Mutating a nanobody against the flagellar chaperone FliS

The target is FliS from Clostridium, a chaperone that helps export flagellin. The site is a mostly helical surface, where aromatic and aliphatic side chains lie among acidic ones.

The target sequence, which may be only one domain of the protein, is: MYNANAHNIYKNNSINCASREQLLLMLVDGAVKFAKRGKLGIEENNIKMAHESLVRVQDIFSELMATLDRNAGEWTNDLFELYRFINETAAQANLKKDITKANELIDLVSGIRDMWYEAYAISKKQAL

The binder is a nanobody, and it starts as: QVQLQESGGGLVQAGGSLRLSCAASGTISNFLLMGWYRQAPGKEREFVATIIRGVLTRYADSVKGRFTISRDNAKNTVYLQMNSLKPEDTAVYYCAVTVPNARSLTGGVDYWGQGTQVTVSS

Backbone model:
């Protein structure tokens, strides 16, 4: 069973199929997928699918917060607070089975995914 | 390459107001973090305010209650409304955008504007 522990993503260089950056992108892609699946579960009154999917989102962002070095600069403090807000939004969407919160969650998580894809594209150009 | 253009600075009397604007251009259109910093003569550059996609704002203690940051995500533009200005707010105000560093995952690359002068006279 693959453990999506963000600690492994940030610190373990031995994962052979992907770079550290690519594993981060896969994780945030997964978060978008699970957020959308959670919304779908709410819409279809599939409480199990909604719960399991939204818990996955919460787990992803909890791991991202746990591994973030908050002393690395101002940006990390802002990023930490954004991750915490996303985690709370996922929890509220799950607790209340709230479509409006699920839509807000999808927007936020998609923004995080897009931000990291953009950062990855920049880092590829600099590695020439 | 991100390019930042500030505007709205000027000379104002103490107690007055100014509104700064910063438009970001380039290929990075969905920055999550934009903000304002300032540098007074003889001092280090200091944090003023940041905003994350219109959801979370953060302010330096010295400006809380007087300054308001806002953002138009569609235009990649951030604003700083400065009210109840004091002579100690006199500084060059810089817009900044942070793009996280995908390789470090903990830092970022800051892009800075040229700065706009705000002078508050007594």
């Amino acid at each position: 069973m693959y453990n999506a522990n963000a600690h492994n993503i940030y610190k373990n260089n031995s994962i052979n199929c992907a770079s550290r950056e690519q594993l981060l992108l896969m994780l945030v892609d997964g978060a978008v997928k699970f957020a959308k699946r959670g919304k779908l579960g709410i819409e279809e009154n599939n409480i199990k699918m909604a719960h399991e999917s939204l818990v996955r989102v919460q787990d992803i962002f909890s791991e991202l917060m746990a591994t973030l070095d908050r002393n690395a600069g101002e940006w990390t403090n802002d990023l930490f607070e954004l991750y915490r807000f996303i985690n709370e939004t996922a929890a509220q969407a799950n607790l209340k089975k709230d479509i409006t919160k699920a839509n807000e969650l999808i927007d936020l998580v998609s923004g995080i995914r897009d931000m990291w894809y953009e950062a990855y594209a920049i880092s590829k150009k600099q590695a020439l | 390459q991100v390019q930042l253009q500030e505007s709205g600075g000027g000379l104002v009397q103490a107690g007055g107001s100014l509104r700064l604007s910063c438009a970001a251009s380039g290929t990075i259109s969905n920055f999550l973090l934009m903000g304002w910093y300032r540098q007074a003569p003889g001092k280090e550059r200091e944090f003023v305010a940041t905003i994350i996609r219109g959801v979370l704002t953060r302010y330096a203690d010295s400006v809380k209650g007087r300054f308001t940051i806002s953002r138009d995500n569609a235009k990649n533009t951030v604003y700083l409304q400065m009210n109840s200005l004091k002579p100690e707010d006199t500084a060059v105000y810089y817009c900044a955008v942070t793009v996280p560093n995908a390789r470090s995952l903990t830092g970022g690359v800051d892009y800075w504007g040229q700065g706009t002068q705000v002078t508050v006279s007594s």

Numbering runs sequentially along each chain and follows no antibody scheme. At the outset, the nanobody's CDR1 loop meets the target's Trp75, Asp78, Met115, Glu118 and Ile122. CDR2 lies around Asp78, Leu82 and Phe85, while CDR3 reaches from Trp75 across Trp116 and Tyr120 to Ser123.

All structures here, and all verdicts on whether a mutation helps, hurts or leaves binding alone, are computed rather than measured. Each mutant is made from the best design so far, which we call the current lead, and is compared with it.

We begin in CDR3, with serine in place of Thr106. By the model, this mutant is about as likely to bind as the starting design, which stays the current lead. Either side chain rests against the target's Asp69, so threonine's extra methyl group seems dispensable. The binder's Phe31 also picks up contacts with the target's Leu82, Leu108 and Ile112, without evident benefit.

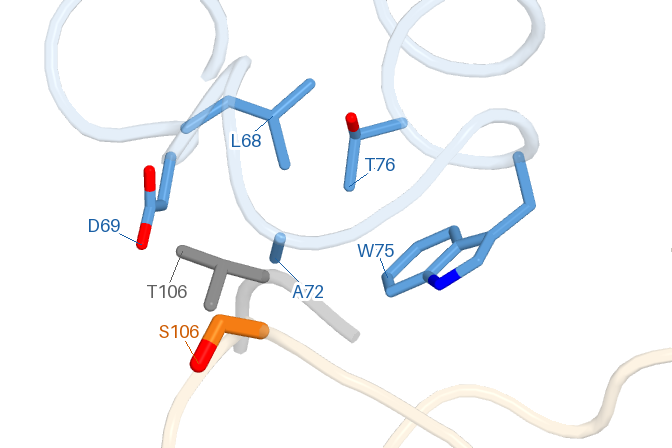
Serine (orange) in place of Thr106 (gray), with target residues including Asp69, Ala72 and Trp75 in blue. In every panel, a dashed line is a polar contact in that particular model; some don't hold up in repeat predictions, and the text doesn't count them.

Next comes serine in place of Arg53, in CDR2. The model finds this mutant more likely to bind, and it becomes the current lead. Arginine lies against the target's Gly111, whereas serine sits against Leu82, and the binder's neighboring Ile52 gains contact with the target's Leu79. A small, neutral residue may settle beside these leucines more easily than a long, charged one.

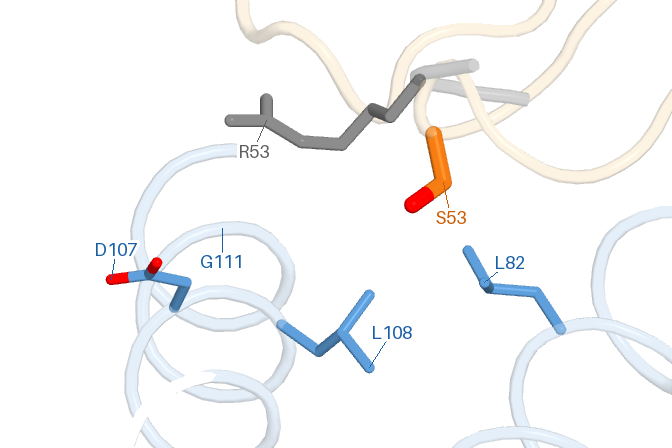
Serine in place of Arg53, with the target's Leu82, Asp107, Leu108 and Gly111.

With leucine in place of Arg103, in CDR3, predicted binding becomes more likely, and the mutation is carried forward. In the design it replaces, arginine contacts the target's Ala127, near the end of the chain. Leucine instead nestles among the target's Glu21, Tyr120, Ser123 and Lys124. It probably suits the tyrosine ring and the carbon stems of the charged residues, and it brings no positive charge near the lysine.

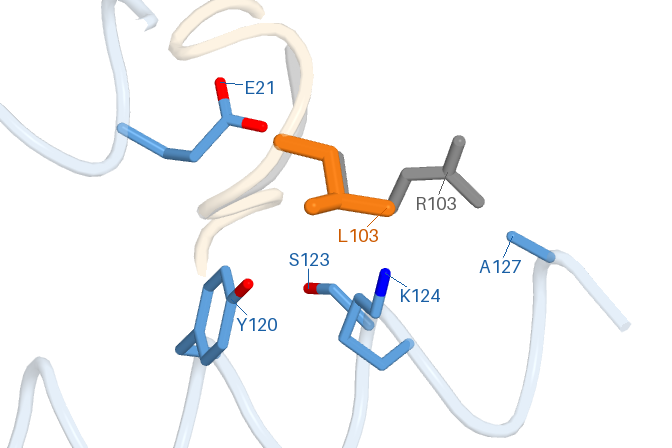
Leucine in place of Arg103, with the target's Glu21, Tyr120, Ser123, Lys124 and Ala127.

Now consider methionine in place of Asn101, in the same loop. This mutant is far less likely to bind, by the model, and is set aside. Asparagine only grazes the target's Ser123, and the mutant cannot be placed reliably on the target, so the contacts offer no explanation. One possibility is that asparagine helps shape the loop.

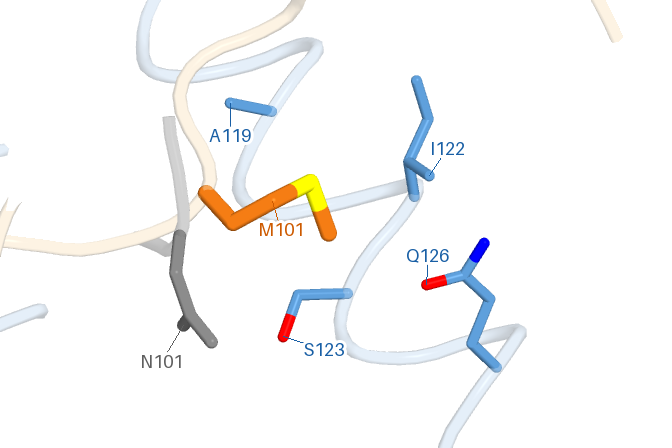
Methionine in place of Asn101, with the target's Ala119, Ile122, Ser123 and Gln126.

Farther along CDR3, we have alanine in place of Gly108. The model rates it more likely to bind, giving us a new current lead. Glycine hardly reaches the target's Trp75, while alanine makes real contact with it. The added methyl group plausibly fills a small gap beside the tryptophan, and alanine may also make the loop less floppy.

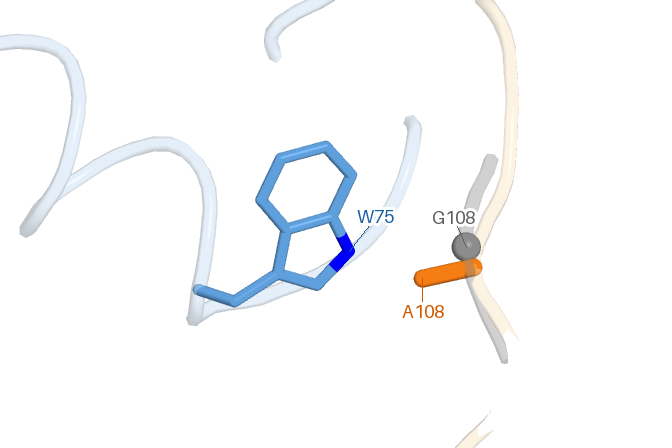
Alanine in place of Gly108, with the target's Trp75.

The next mutant pairs aspartate in place of Ser104 with arginine in place of Gly107, both in CDR3. Its computed likelihood of binding is essentially unchanged, and neither mutation is kept. The backbone hydrogen bond from Ser104 to the target's Arg20 disappears, and aspartate finds no lasting partner, despite having the opposite charge to that arginine. Position 107 only skims the target's Ala72 and Trp75, before and after. The binder's Leu105 trades Arg20 for the target's Trp116, which may offset the lost bond.

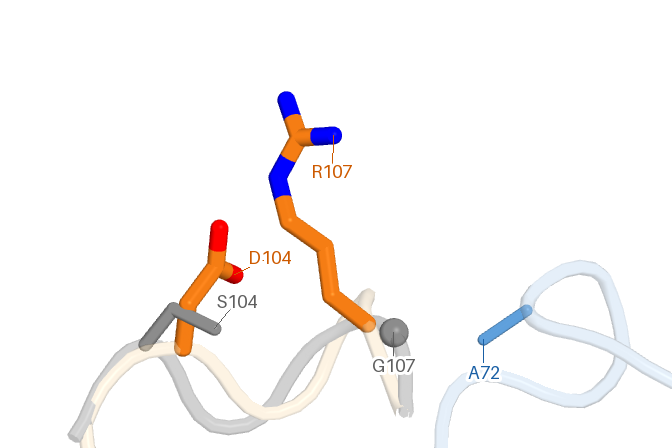
Arginine in place of Gly107 and aspartate in place of Ser104, with the target's Ala72.

What about arginine in place of Gly107 on its own? By the model it is less likely to bind, so glycine stays. Glycine's faint contacts with the target's Ala72 and Trp75 give way to a faint contact with Trp75 alone. Elsewhere, the binder's Leu105 gains the target's Trp116, and its Thr50 loses a hydrogen bond to the target's Asp78. Arginine adds bulk without finding a partner, though the cause of the decline is uncertain.

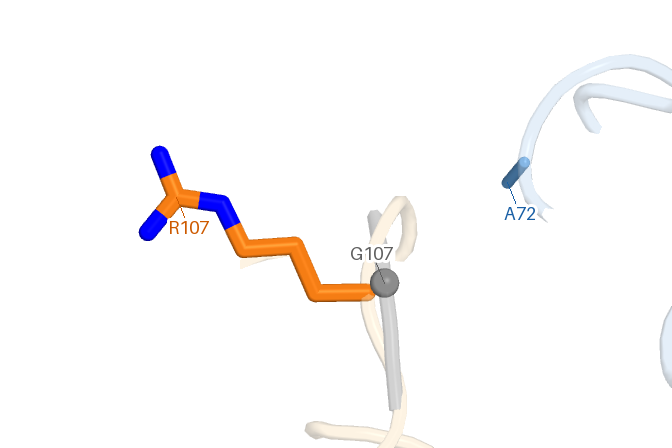
Arginine in place of Gly107, with the target's Ala72.

Over in CDR1, asparagine in place of Thr27 comes together with methionine in place of Ile28. The pair makes binding less likely in the model and is dropped. Old and new residues alike just brush the target's Glu118, so the local contacts explain little. The binder's Thr50 again loses its hydrogen bond, and we cannot assign the result to either mutation.

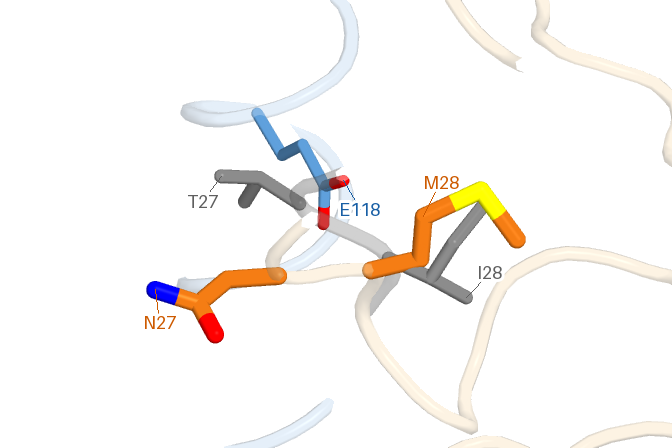
Asparagine in place of Thr27 and methionine in place of Ile28, with the target's Glu118.

Back in CDR3, take tyrosine in place of Ala102. The model judges this mutant much less likely to bind, and the current lead stands. Alanine tucks against the target's Trp116, Ala119 and Tyr120, with a backbone hydrogen bond to Ser123. Tyrosine keeps that bond and Tyr120, but leaves Trp116 and Ala119 for the target's Glu21, Leu24 and Leu25, hydrogen bonding to the backbone of Glu21. Meanwhile the binder's Leu103 loses Tyr120, and Thr50 loses its bond. The ring seems too large for alanine's niche, and its new contacts do not appear to repay the disturbance.

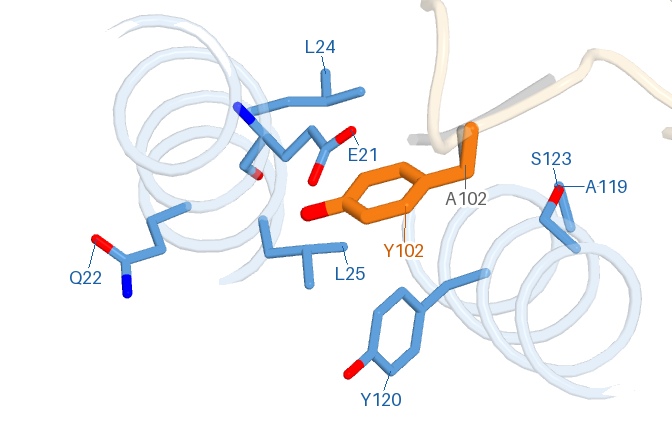
Tyrosine in place of Ala102, with target residues including Glu21, Leu24, Leu25, Tyr120 and Ser123.

Lysine in place of Ala102 gives a mutant that is far less likely to bind, by the model, and alanine is retained. No trustworthy arrangement of the complex emerges, so we have no new contacts to inspect. Taken with tyrosine, the result suggests that the space by the target's Trp116, Ala119 and Tyr120 needs something small, and burying a charge there would add a further cost.

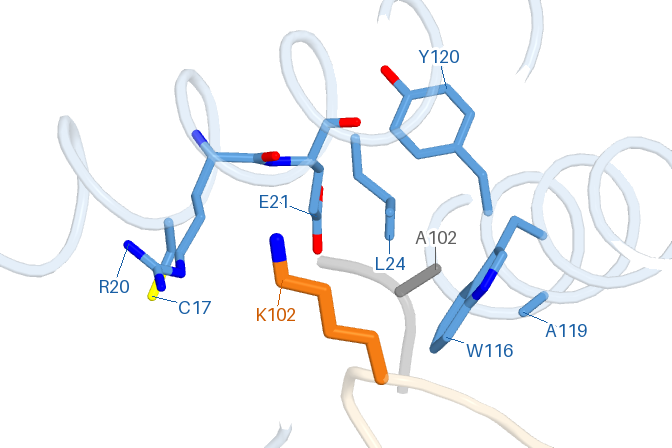
Lysine in place of Ala102, with target residues including Glu21, Leu24, Trp116, Ala119 and Tyr120.

We turn to isoleucine in place of Leu33, in CDR1. Binding is predicted to be less likely, and the mutation is not kept. Both isomers contact the target's Trp75 and Asp78, but CDR2 responds: Ile52 loses the target's Leu79 and Ser53 loses Leu82, while Arg58 gains a salt bridge to the target's Glu74 and contact with Asp78. Branching closer to the backbone may alter the fit, although these mixed changes do not settle the matter.

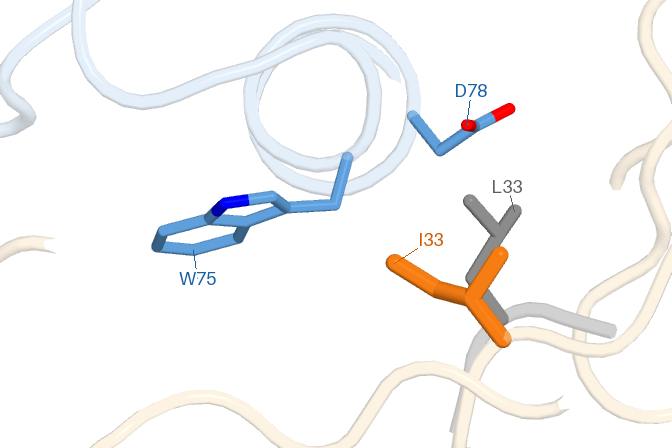
Isoleucine in place of Leu33, with the target's Trp75 and Asp78.

Valine in place of Thr27 leaves the nanobody about equally likely to bind in the model, so the current lead is unchanged. Threonine lightly touches the target's Glu118, and the similarly shaped valine lightly touches Glu118 and Ile122, as we might expect at the rim of an interface. The hydrogen bond from the binder's Thr50 to the target's Asp78 vanishes here too, so its loss alone is a poor explanation for the earlier declines.

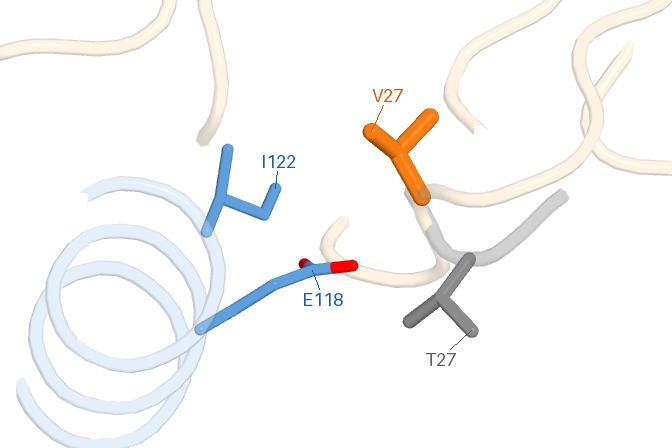
Valine in place of Thr27, with the target's Glu118 and Ile122.

Staying in CDR1, we have isoleucine in place of Thr27 along with asparagine in place of Leu32. The modelled likelihood of binding falls sharply, and both are discarded. Position 27 gives up its slight contact with the target's Glu118. Leu32 sits against the target's Met115, which asparagine scarcely reaches. Losing that hydrophobic pairing is a plausible cause, but neither mutation is tested alone.

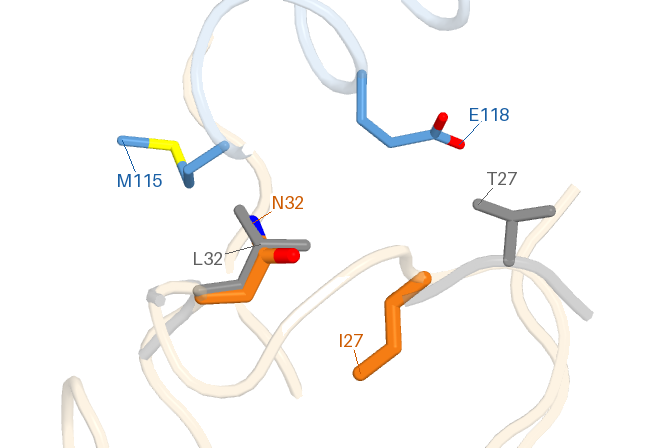
Asparagine in place of Leu32 and isoleucine in place of Thr27, with the target's Met115 and Glu118.

Another mutant combines glutamine in place of Leu33, in CDR1, with phenylalanine in place of Leu56, in CDR2. It is more likely to bind, by the model, and takes over as the current lead. Glutamine gives up leucine's contact with the target's Trp75, but stays against Asp78 and adds a hydrogen bond to it. Position 56 shifts from the target's Glu81 and Leu82 to that same aspartate.

Around them, the binder's Ile28, Val55 and Arg58 gain contacts with the target's Glu118, Leu82 and Glu74, respectively. Thr50 loses its hydrogen bond, and Ile52 and Ser53 lose the target's Leu79 and Leu82. An amide is a natural partner for a carboxylate and may contribute, but the credit belongs to the two mutations together.

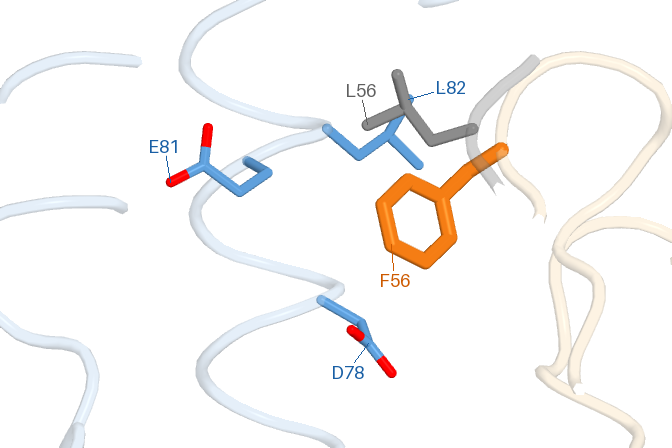
Phenylalanine in place of Leu56, with the target's Asp78, Glu81 and Leu82.

On this background, arginine in place of Gly107 comes up again. The model now finds binding about as likely with it as without, and it is not adopted. Glycine and arginine both make only glancing contact with the target's Trp75. The mutation's effect apparently depends on the surrounding sequence, but no mutant carrying it improves on its parent.

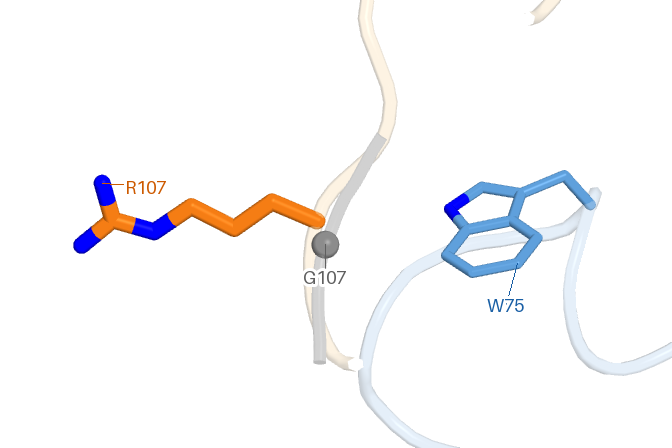
Arginine in place of Gly107, with the target's Trp75.

Now take leucine in place of Phe31, in CDR1. This mutant is far less likely to bind according to the model, so phenylalanine remains. The ring spans the target's Leu82, Leu108, Gly111, Ile112 and Met115, whereas leucine no longer reaches Leu82 or Leu108. The binder's Ile52 and Val55 also lose Leu82, and its Ile28 loses Glu118. New contacts from Gln33 to the target's Trp75, and from Phe56 to its Leu82 and Phe85, do not make up the difference. The broad ring probably ties this hydrophobic patch together in a way that leucine cannot.

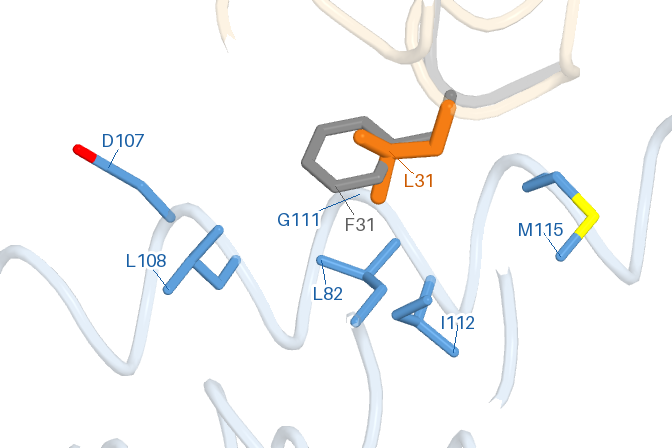
Leucine in place of Phe31, with target residues including Leu82, Leu108, Gly111, Ile112 and Met115.

Isoleucine in place of Val109, in CDR3, makes no appreciable difference to the predicted likelihood of binding, and valine stays. Valine has no consistent contact with the target, while the longer isoleucine reaches its Gln126. Touching a polar side chain near the end of a helix seems to be worth little here.

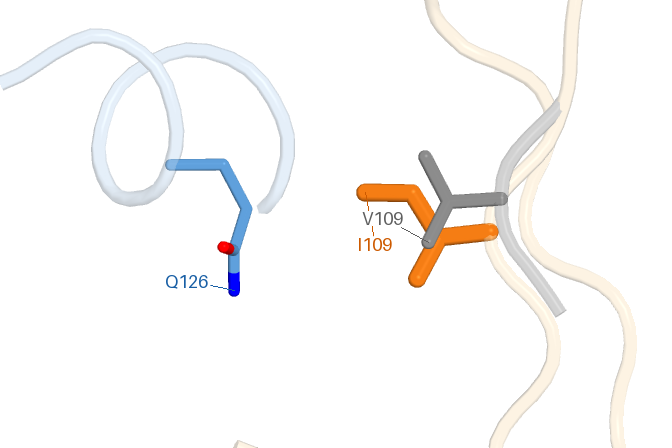
Isoleucine in place of Val109, with the target's Gln126.

Near the start of CDR3, we have alanine in place of Thr98. By the model, binding becomes much less likely, and the current lead holds. Threonine lies against the target's Trp75, which alanine can only graze. The binder's Gln33 gains contact with that tryptophan, but Val55 and Arg58 lose their packing against the target's Leu82 and Glu74. Threonine's extra bulk may therefore support the fit beyond its own position.

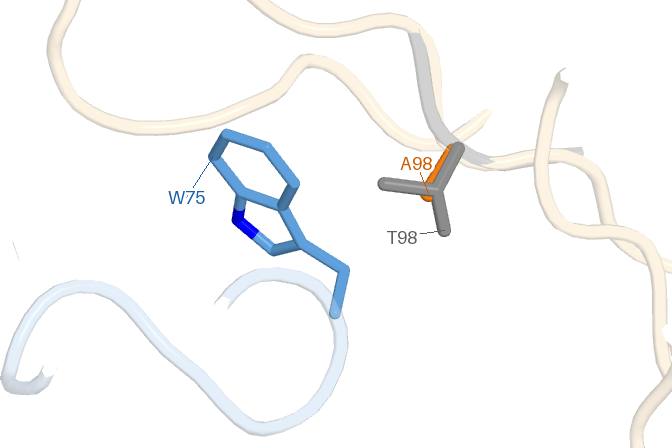
Alanine in place of Thr98, with the target's Trp75.

The best design overall thus carries glutamine in place of Leu33, serine in place of Arg53, phenylalanine in place of Leu56, leucine in place of Arg103 and alanine in place of Gly108. By the model, it is far more likely to bind than the starting nanobody, and its interface is predicted with confidence.

Its sequence is: QVQLQESGGGLVQAGGSLRLSCAASGTISNFLQMGWYRQAPGKEREFVATIISGVFTRYADSVKGRFTISRDNAKNTVYLQMNSLKPEDTAVYYCAVTVPNALSLTGAVDYWGQGTQVTVSS

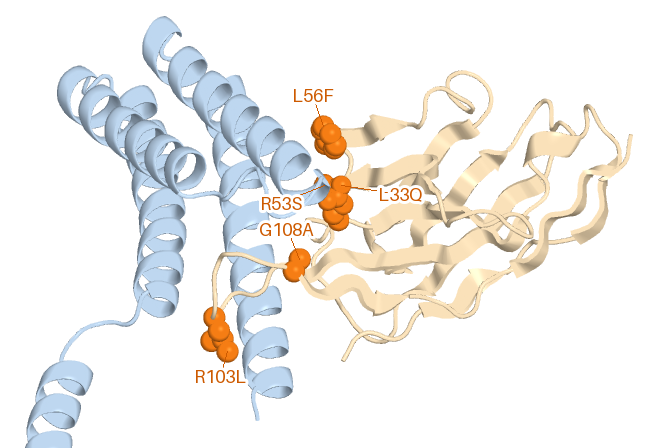
The whole final complex, with the target in pale blue, the binder in pale orange and the side chains that differ from the start as orange spheres.

So what does FliS want from a binder? The predictions favor close coverage of its hydrophobic surface, with side chains sized to each spot. That means an aromatic ring at binder position 31, spanning the target's Leu82, Leu108 and Ile112, and probably a hydrophobic residue at 32, against Met115. The target's Trp75 is covered by the binder's Thr98, Pro100 and Ala108. Beside the target's Tyr120, the preference is for a small alanine at 102 and leucine over arginine at 103.

Around the target's Asp78, the predictions favor the binder's Gln33 and Phe56 as a pair, with glutamine supplying a hydrogen bond and the unchanged Arg58 a salt bridge. Nearby, at binder position 53, they prefer a small serine to arginine.

They argue against bulky or charged residues at 102, smaller ones at 31 or 98, isoleucine at 33, and methionine in place of Asn101, even though that asparagine hardly meets the target. And they show no gain from the mutations tried at the binder's more peripheral positions, 27, 104, 106, 107 and 109.